Our starting design was a helical minibinder of 63 residues, modelled against a tail fiber assembly protein from Enterobacterales, or possibly one domain of it.

The target sequence: MEQYYYSTSKNLLFPGSLFSDYNDVGMWPDDAKPVSDEIYQEFGSTPAPAGKIMVTGDDGLPAWGDQPAPTQDELIANAESKKSSLLAAAAAAIAPLQDAVDLDIATDEETALQTAWKKYRVLLNRVDTSVAPDIEWPETPE

The starting binder: PSSEEEKEEIKEILKAAEELYNKLYQQGDEELRKLFEEFVKEHPESLKPFYMAKAILEKLKEQ

The two are predicted to dock like this:
């Protein structure tokens, strides 16, 4: 059975069979220490339980801790993804309405809806994602 | 083969394996875990990032 090692500085398990590959490029952790097969089975070959993340325990071995709250960078990235998706939806809604307007066959209802979607897109582009999660998203037109 | 270019490629393979291992096995990313659950259920070692890294490194060294 392969010997596994735990590095507290990297918070990772490492297979002993990669030692020479790691060492040849200077990446083997200086603090790597061998761990039991039980530690490997729980933390290395079994996915983390729901809502848990592997952390260094008080004994210097892996332990399960609660998944942390999102960082500010993660909250901003999530907000940016949402903004991008909403902008794409607005563009998709506007395109056929713009075609009707361009062909001079738009109904009054279609013209009003296009105006509402364009106003929404203007407001959406102005959303500042850097203040996530305290973001006021504009309401989608209907 | 260039020794310096080969070393940089090995470093990137090892870094990628570490990142994927962390996401699949250590952080509890539920969406990613569900995606791989069917692939690792019968053979938990067969799709492990480090197993893939070993195979890639062996292929690289055969050149």
């Amino acid at each position: 059975m392969e010997q596994y090692y735990y590095s507290t500085s990297k918070n990772l398990l490492f297979p002993g069979s990669l030692f020479s590959d790691y060492n040849d490029v200077g990446m083997w952790p200086d603090d790597a220490k061998p761990v039991s097969d039980e530690i490997y089975q729980e933390f290395g070959s079994t996915p983390a339980p729901a809502g848990k993340i592997m952390v260094t325990g008080d004994d210097g071995l892996p332990a399960w801790g609660d998944q942390p709250a999102p960082t500010q960078d993660e909250l901003i990235a999530n907000a940016e993804s949402k903004k991008s998706s909403l902008l794409a939806a607005a563009a998709a809604a506007i395109a056929p309405l713009q075609d009707a307007v361009d062909l001079d066959i738009a109904t009054d209802e279609e013209t009003a809806l296009q105006t509402a979607w364009k106003k929404y897109r203007v407001l959406l582009n102005r959303v500042d994602t850097s203040v996530a999660p305290d973001i006021e998203w504009p309401e989608t037109p209907e | 083969p260039s020794s310096e270019e080969e070393k940089e490629e090995i470093k990137e393979i090892l870094k990628a394996a570490e990142e994927l291992y962390n996401k699949l096995y250590q952080q509890g990313d539920e969406e990613l875990r569900k995606l791989f659950e069917e692939f690792v259920k019968e053979h938990p070692e067969s799709l492990k990032p480090f197993y893939m890294a070993k195979a890639i490194l062996e292929k690289l060294k055969e050149q």

Let's walk along binder helix 1. Its Lys7, Ile10 and Lys11 gathered around target Val25, and its Leu14 and Glu18 met target Tyr22. Farther on, binder Tyr21, Tyr25, Gln26 and Gln27 reached target Gly44, Pro47, Met54 and Ile53, respectively. Helix 2 contributed Arg33, while helix 3 laid Phe50, Lys54, Leu57 and Lys61 along the target stretch from Pro15 to Tyr22.

Every structure and binding outcome here came from computation, not experiment. Each mutant was compared with its parent, the best design up to that point.

## Mutant 1: Tyr25

Y25K was predicted to be deleterious. Binder Tyr25 had rested against target Pro47, with a main-chain hydrogen bond to target Ala48. The mutant could not be placed reliably, but a flexible, charged lysine was probably a poor substitute for a flat ring against proline.

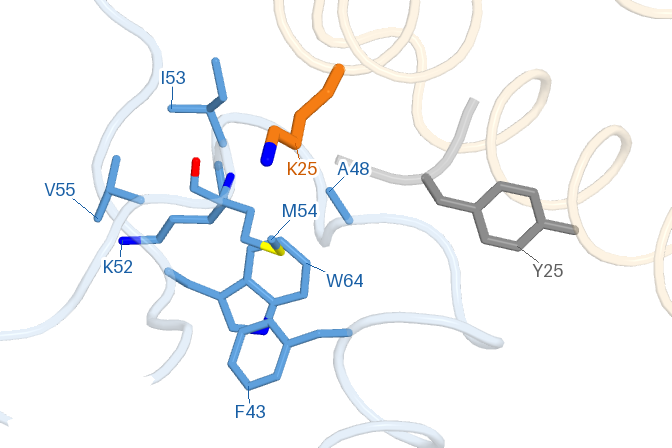
Y25K is overlaid on the parent's pose near target Phe43, Ala48 and Met54, with the old side chain gray, the new one orange and target residues blue. In every panel, a dashed line is a polar contact in that particular model; the text follows the consensus of the predictions, so the two can differ.

## Mutant 2: Tyr25 and Pro49

Y25K+P49N gave a large predicted loss, with no dependable binding geometry. Binder Pro49, in helix 3, had made no consistent target contact. Since the pair fared worse than Y25K alone, replacing the proline seemed to carry its own cost.

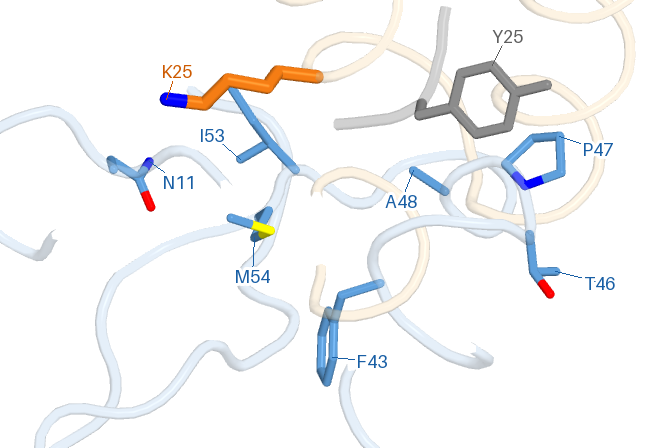
Y25K is overlaid on the parent's pose beside target Thr46, Pro47 and Ala48.

## Mutant 3: Lys11

K11L was predicted to be strongly deleterious. Binder Lys11 had lain against target Val25 and Met27, so you might expect leucine to suit those nonpolar neighbours. The mutant's placement was uncertain, and the contacts did not explain the loss.

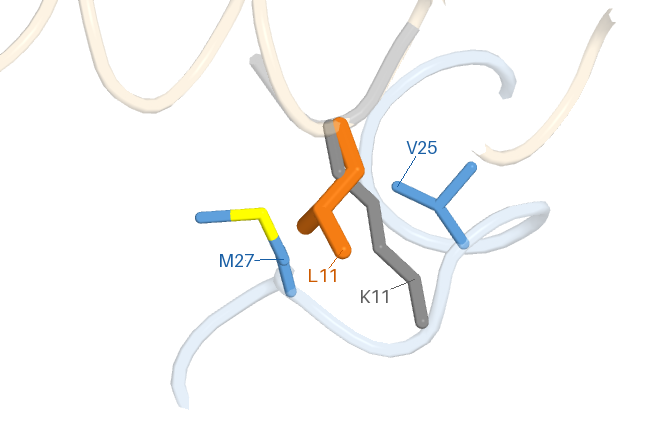
K11L is shown with target Val25 and Met27.

## Mutant 4: Gln26

Q26Y was predicted to be neutral, and was not kept. Binder Gln26 had touched target Met54 and shared a backbone hydrogen bond with it. Tyrosine kept the contact, traded that bond for one to the backbone of target Leu13, and reached target Leu12. The gains and losses may simply have cancelled.

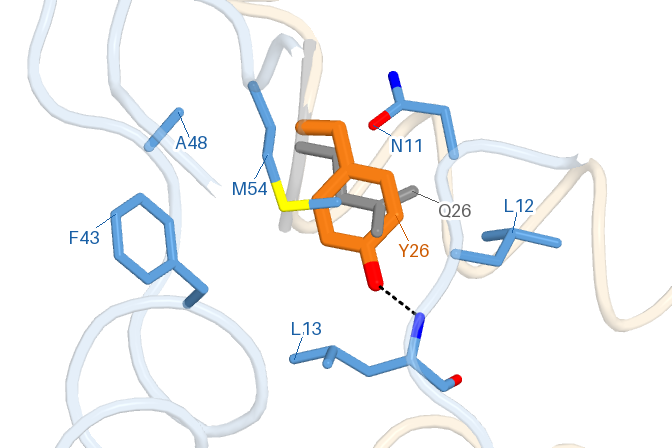
Q26Y is shown with target Leu12, Leu13 and Met54.

## Mutant 5: Glu18 and Tyr25

A large predicted loss followed E18S+Y25K. Binder Glu18 had formed a salt bridge with target Lys10, hydrogen-bonded to target Tyr22, and nestled against target Leu12 and Phe14. No trustworthy pose emerged, but serine was presumably too short for those jobs, compounding the cost of Y25K.

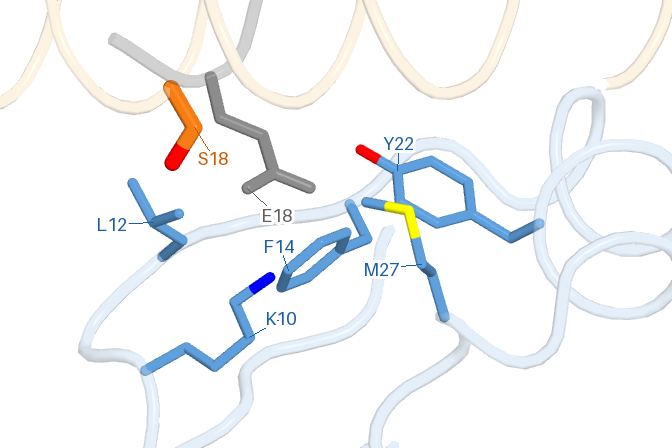
E18S is overlaid on the parent's pose near target Lys10, Phe14 and Tyr22.

## Mutant 6: Ser2, Tyr25 and Gln26

S2L+Y25K+Q26Y was predicted to be highly deleterious. Binder Ser2 had no stable partner, whereas the other two positions had held the end of helix 1 to the backbone of target Ala48 and Met54. Altering both may have loosened that end, though the pose was unresolved and the blame could not be divided.

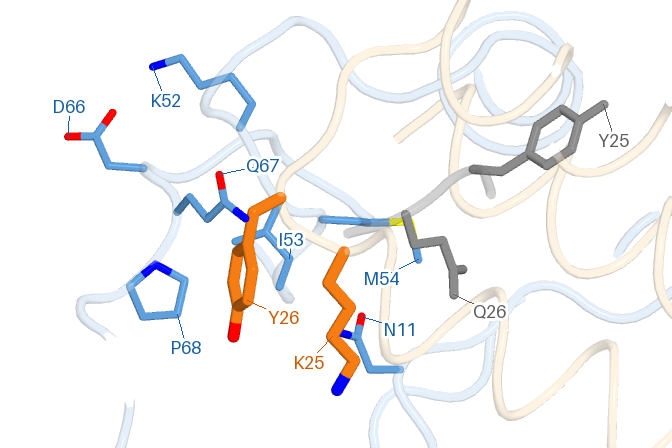
Y25K+Q26Y is overlaid on the parent's pose near target Lys52, Ile53 and Met54.

## Mutant 7: Gly28 and Arg33

For G28L+R33V, the result was a predicted loss. Binder Gly28, in a loop, had only grazed the target, and binder Arg33 had leaned on target Pro47. Without a reliable pose, I can only suggest that leucine strained the turn or that valine suited helix 2 poorly.

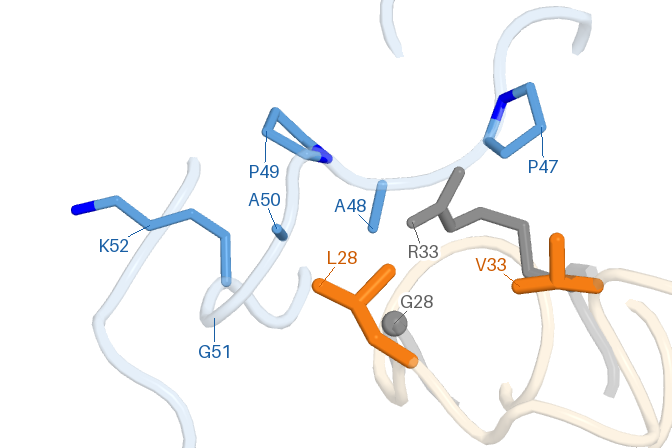
G28L+R33V is overlaid on the parent's pose beside target Pro47, Ala48 and Lys52.

## Mutant 8: Lys54

K54Y was predicted to be deleterious. Binder Lys54 had hydrogen-bonded to target Ser17 while lying along target Leu18. A rigid ring perhaps could not do both, although the mutant's position remained unclear.

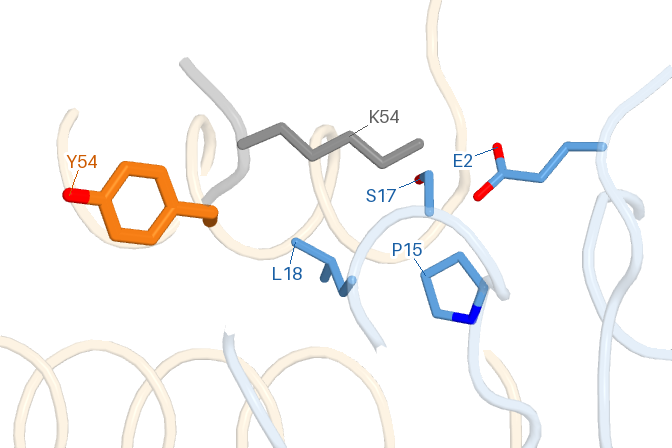
K54Y is overlaid on the parent's pose near target Glu2, Pro15, Ser17 and Leu18.

## Mutant 9: Tyr51 and Lys59

Y51E+K59F was predicted to be beneficial, and became the parent. Neither helix 3 position touched the target consistently, before or after. The contacts therefore offered no explanation, and neither change could be credited alone.

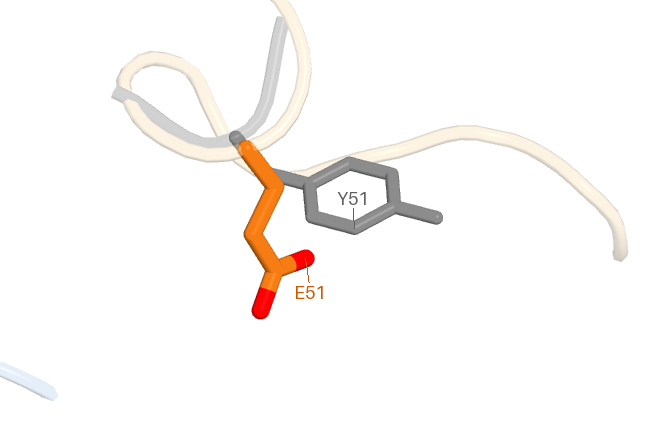
Y51E is shown with no target residue near enough to draw.

## Mutant 10: Tyr21, Gln26 and Arg33

Y21T+Q26N+R33M produced a large predicted gain, and all three were carried forward. Binder Tyr21 had contacted target Leu13 and Gly44, bonding to the latter's backbone; the smaller threonine sat against target Leu12 instead. Binder Asn26 preserved the interactions with target Met54 and added a hydrogen bond to the backbone of target Asn11. Binder Met33 merely brushed target Pro47, where arginine had rested, and binder Phe50 regained a contact with target Tyr22.

Shorter side chains may have let helix 1 settle against the target strand, but no change was tested singly.

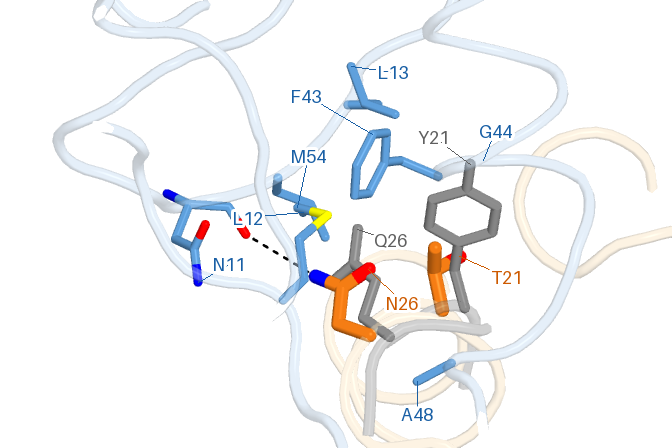
Y21T+Q26N is shown with target Asn11, Leu12, Gly44 and Met54.

## Mutant 11: Lys15, Asn26 and Pro49

K15E+N26Y+P49N was predicted to be strongly deleterious. Binder position 15 only skimmed target Met27 either way. Binder Tyr26 bonded to the backbone of target Leu13 in place of Asn11, and binder Asn49 newly engaged target Tyr4 and Tyr40. Meanwhile, binder Glu18 lost target Phe14, and binder Phe50 lost target Tyr22. The new contacts may have come at the expense of better ones.

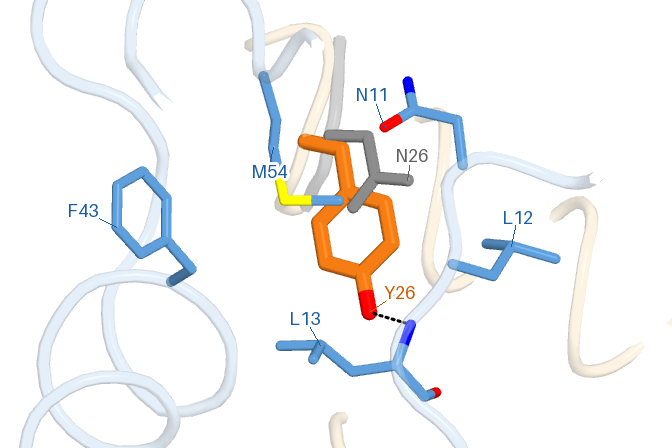
N26Y is shown with target Asn11, Leu12, Leu13 and Met54.

## Mutant 12: Pro49

On its own, P49N brought a large predicted loss. Unlike proline, the asparagine reached target Tyr4 and hydrogen-bonded to the backbone of target Gly44, yet binder Phe50 again left target Tyr22. Proline restricts the backbone, so I would infer that it helped position the neighbouring ring.

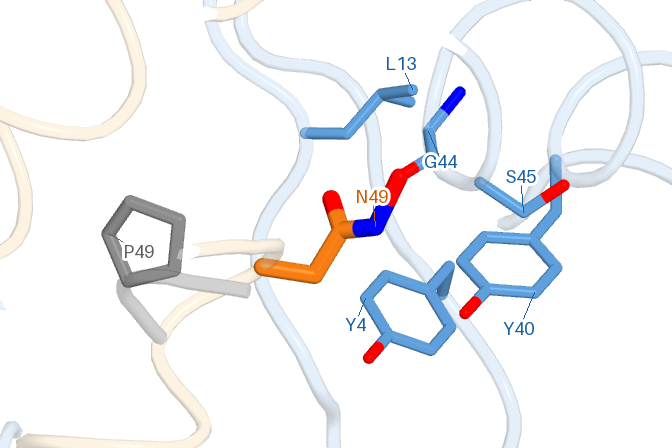
P49N is shown with the parent overlaid on the new pose, near target Tyr4, Tyr40 and Gly44.

## Mutant 13: Ser2, Thr21 and Met52

S2L+T21Y+M52G was predicted to be severely deleterious. Binder Leu2 found target Asp24, and binder Tyr21 kept target Leu12 while bonding to the backbone of target Phe43 and Gly44. However, binder Lys48 and Phe50 parted from target Ser45 and Tyr22, respectively. Binder position 52 stayed out of contact, but glycine could have destabilized helix 3. These effects could not be separated.

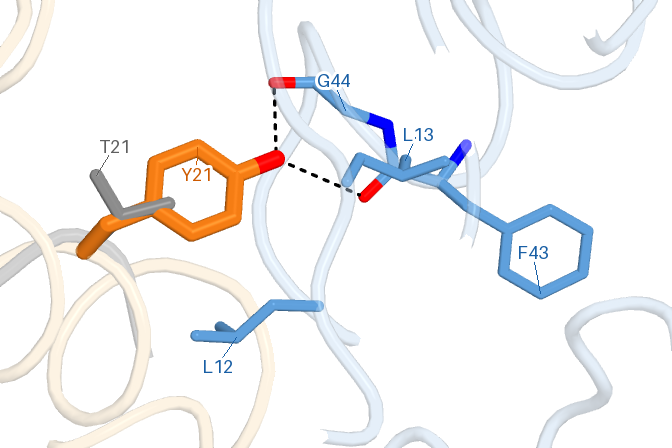
T21Y is shown with target Leu12, Leu13, Phe43 and Gly44.

## Mutant 14: Ser46

S46L yielded a predicted gain and joined the parent. Neither side chain at this binder loop position held a lasting target contact. Binder Glu51 came near the like-charged target Glu2, which hardly explained a gain; an effect on the loop's shape was one possibility.

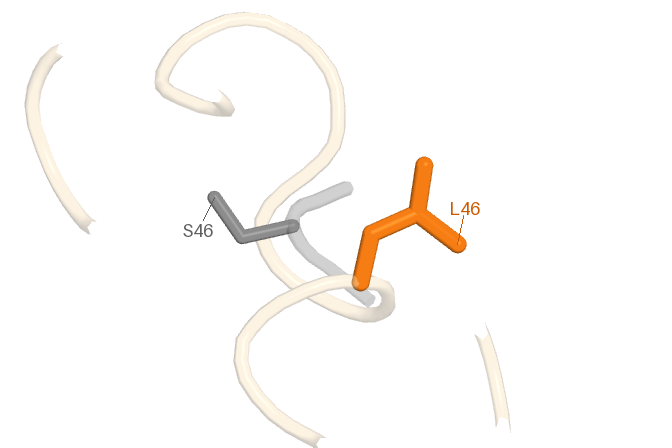
S46L is shown with no target residue within drawing range.

## Mutant 15: Asn26

N26L was predicted to be deleterious. Leucine retained the interactions with target Met54 and touched target Leu12, but its side chain could not hydrogen-bond to target Asn11. Binder Phe50 also lost target Phe14. The polar link was apparently worth more than added nonpolar contact.

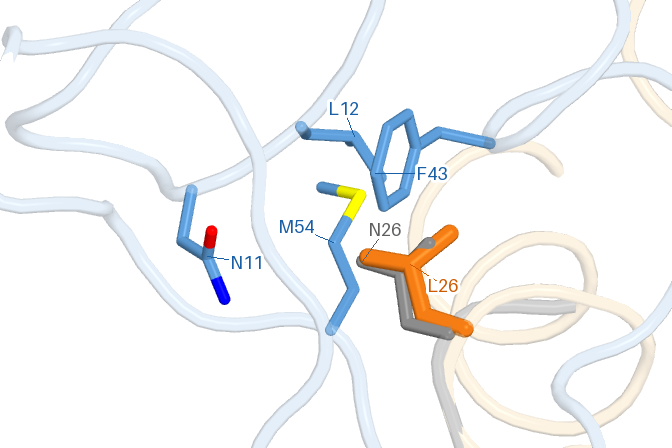
N26L is shown with target Asn11, Leu12, Phe43 and Met54.

## Mutant 16: Glu18 and Asn22

With E18R+N22Q came a large predicted loss. Binder Asn22 had scarcely reached target Leu12, whereas binder Glu18 had paired with target Lys10. Reversing that charge plausibly created repulsion, though the mutant had no credible pose and neither change was isolated.

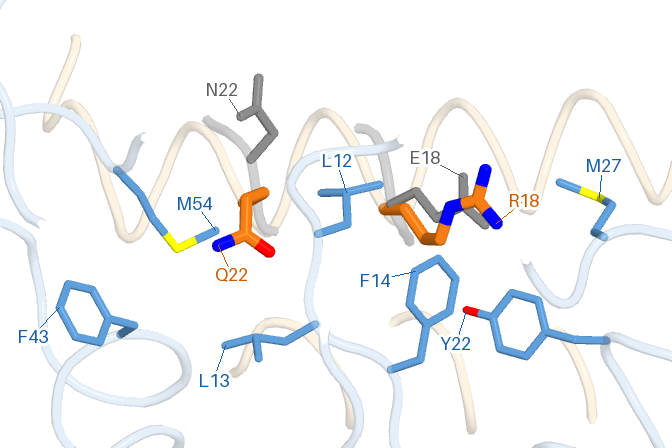
E18R+N22Q is overlaid on the parent's pose near target Leu12, Phe14 and Tyr22.

## Mutant 17: Glu18

E18L was predicted to be strongly deleterious. Leucine still fitted against target Leu12, Phe14 and Tyr22, but gave up glutamate's salt bridge and side-chain hydrogen bond. Along helix 1, binder Ile10, Thr21 and Asn26 lost their links to target Val25, Leu12 and Asn11, respectively. That suggested the carboxylate had helped align the whole helix.

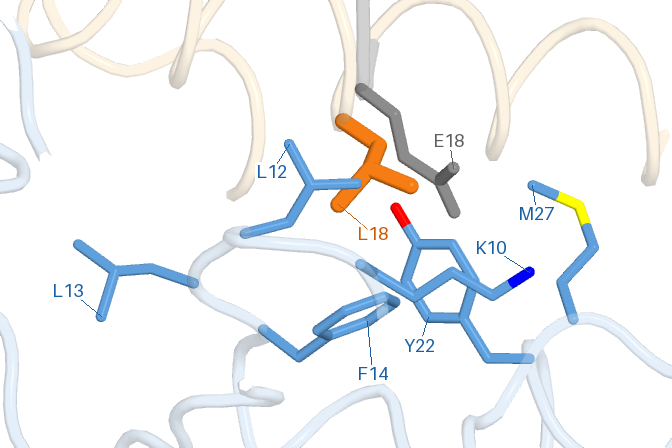
E18L is shown with target Lys10, Leu12, Phe14 and Tyr22.

## What the predictions favored

The best design was mutant 14, carrying Y21T+Q26N+R33M+S46L+Y51E+K59F. It showed a large predicted gain over the start, with a confidently modelled interface.

Its sequence: PSSEEEKEEIKEILKAAEELTNKLYNQGDEELMKLFEEFVKEHPELLKPFEMAKAILEFLKEQ

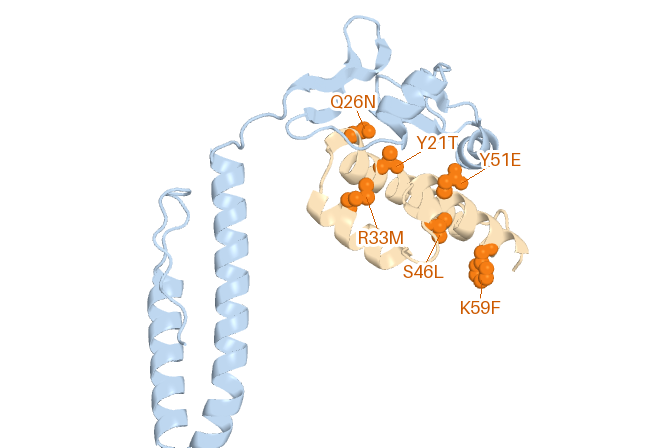
The final complex shows the target in pale blue and the binder in pale orange, with side chains that differ from the start as orange spheres.

So what did this target want? On binder helix 1, the predictions favored glutamate at 18 for target Lys10 and Tyr22, a tyrosine ring at 25 against target Pro47, and a short amide at 26 for the backbone of target Asn11. They preferred lysine to leucine at binder position 11, while the small Thr21 was supported only as part of a group.

On helix 3, they favored designs that kept Pro49, held Phe50 against target Tyr22, and retained Lys54, which in the final model bonded to target Ser17 and paired with target Glu2. Positions without direct contacts, such as binder Leu46, mattered too.

The predictions argued against removing the charge at binder position 18, putting lysine at 25, leucine at 26 or tyrosine at 54, and adding new contacts at the cost of those around target Tyr22.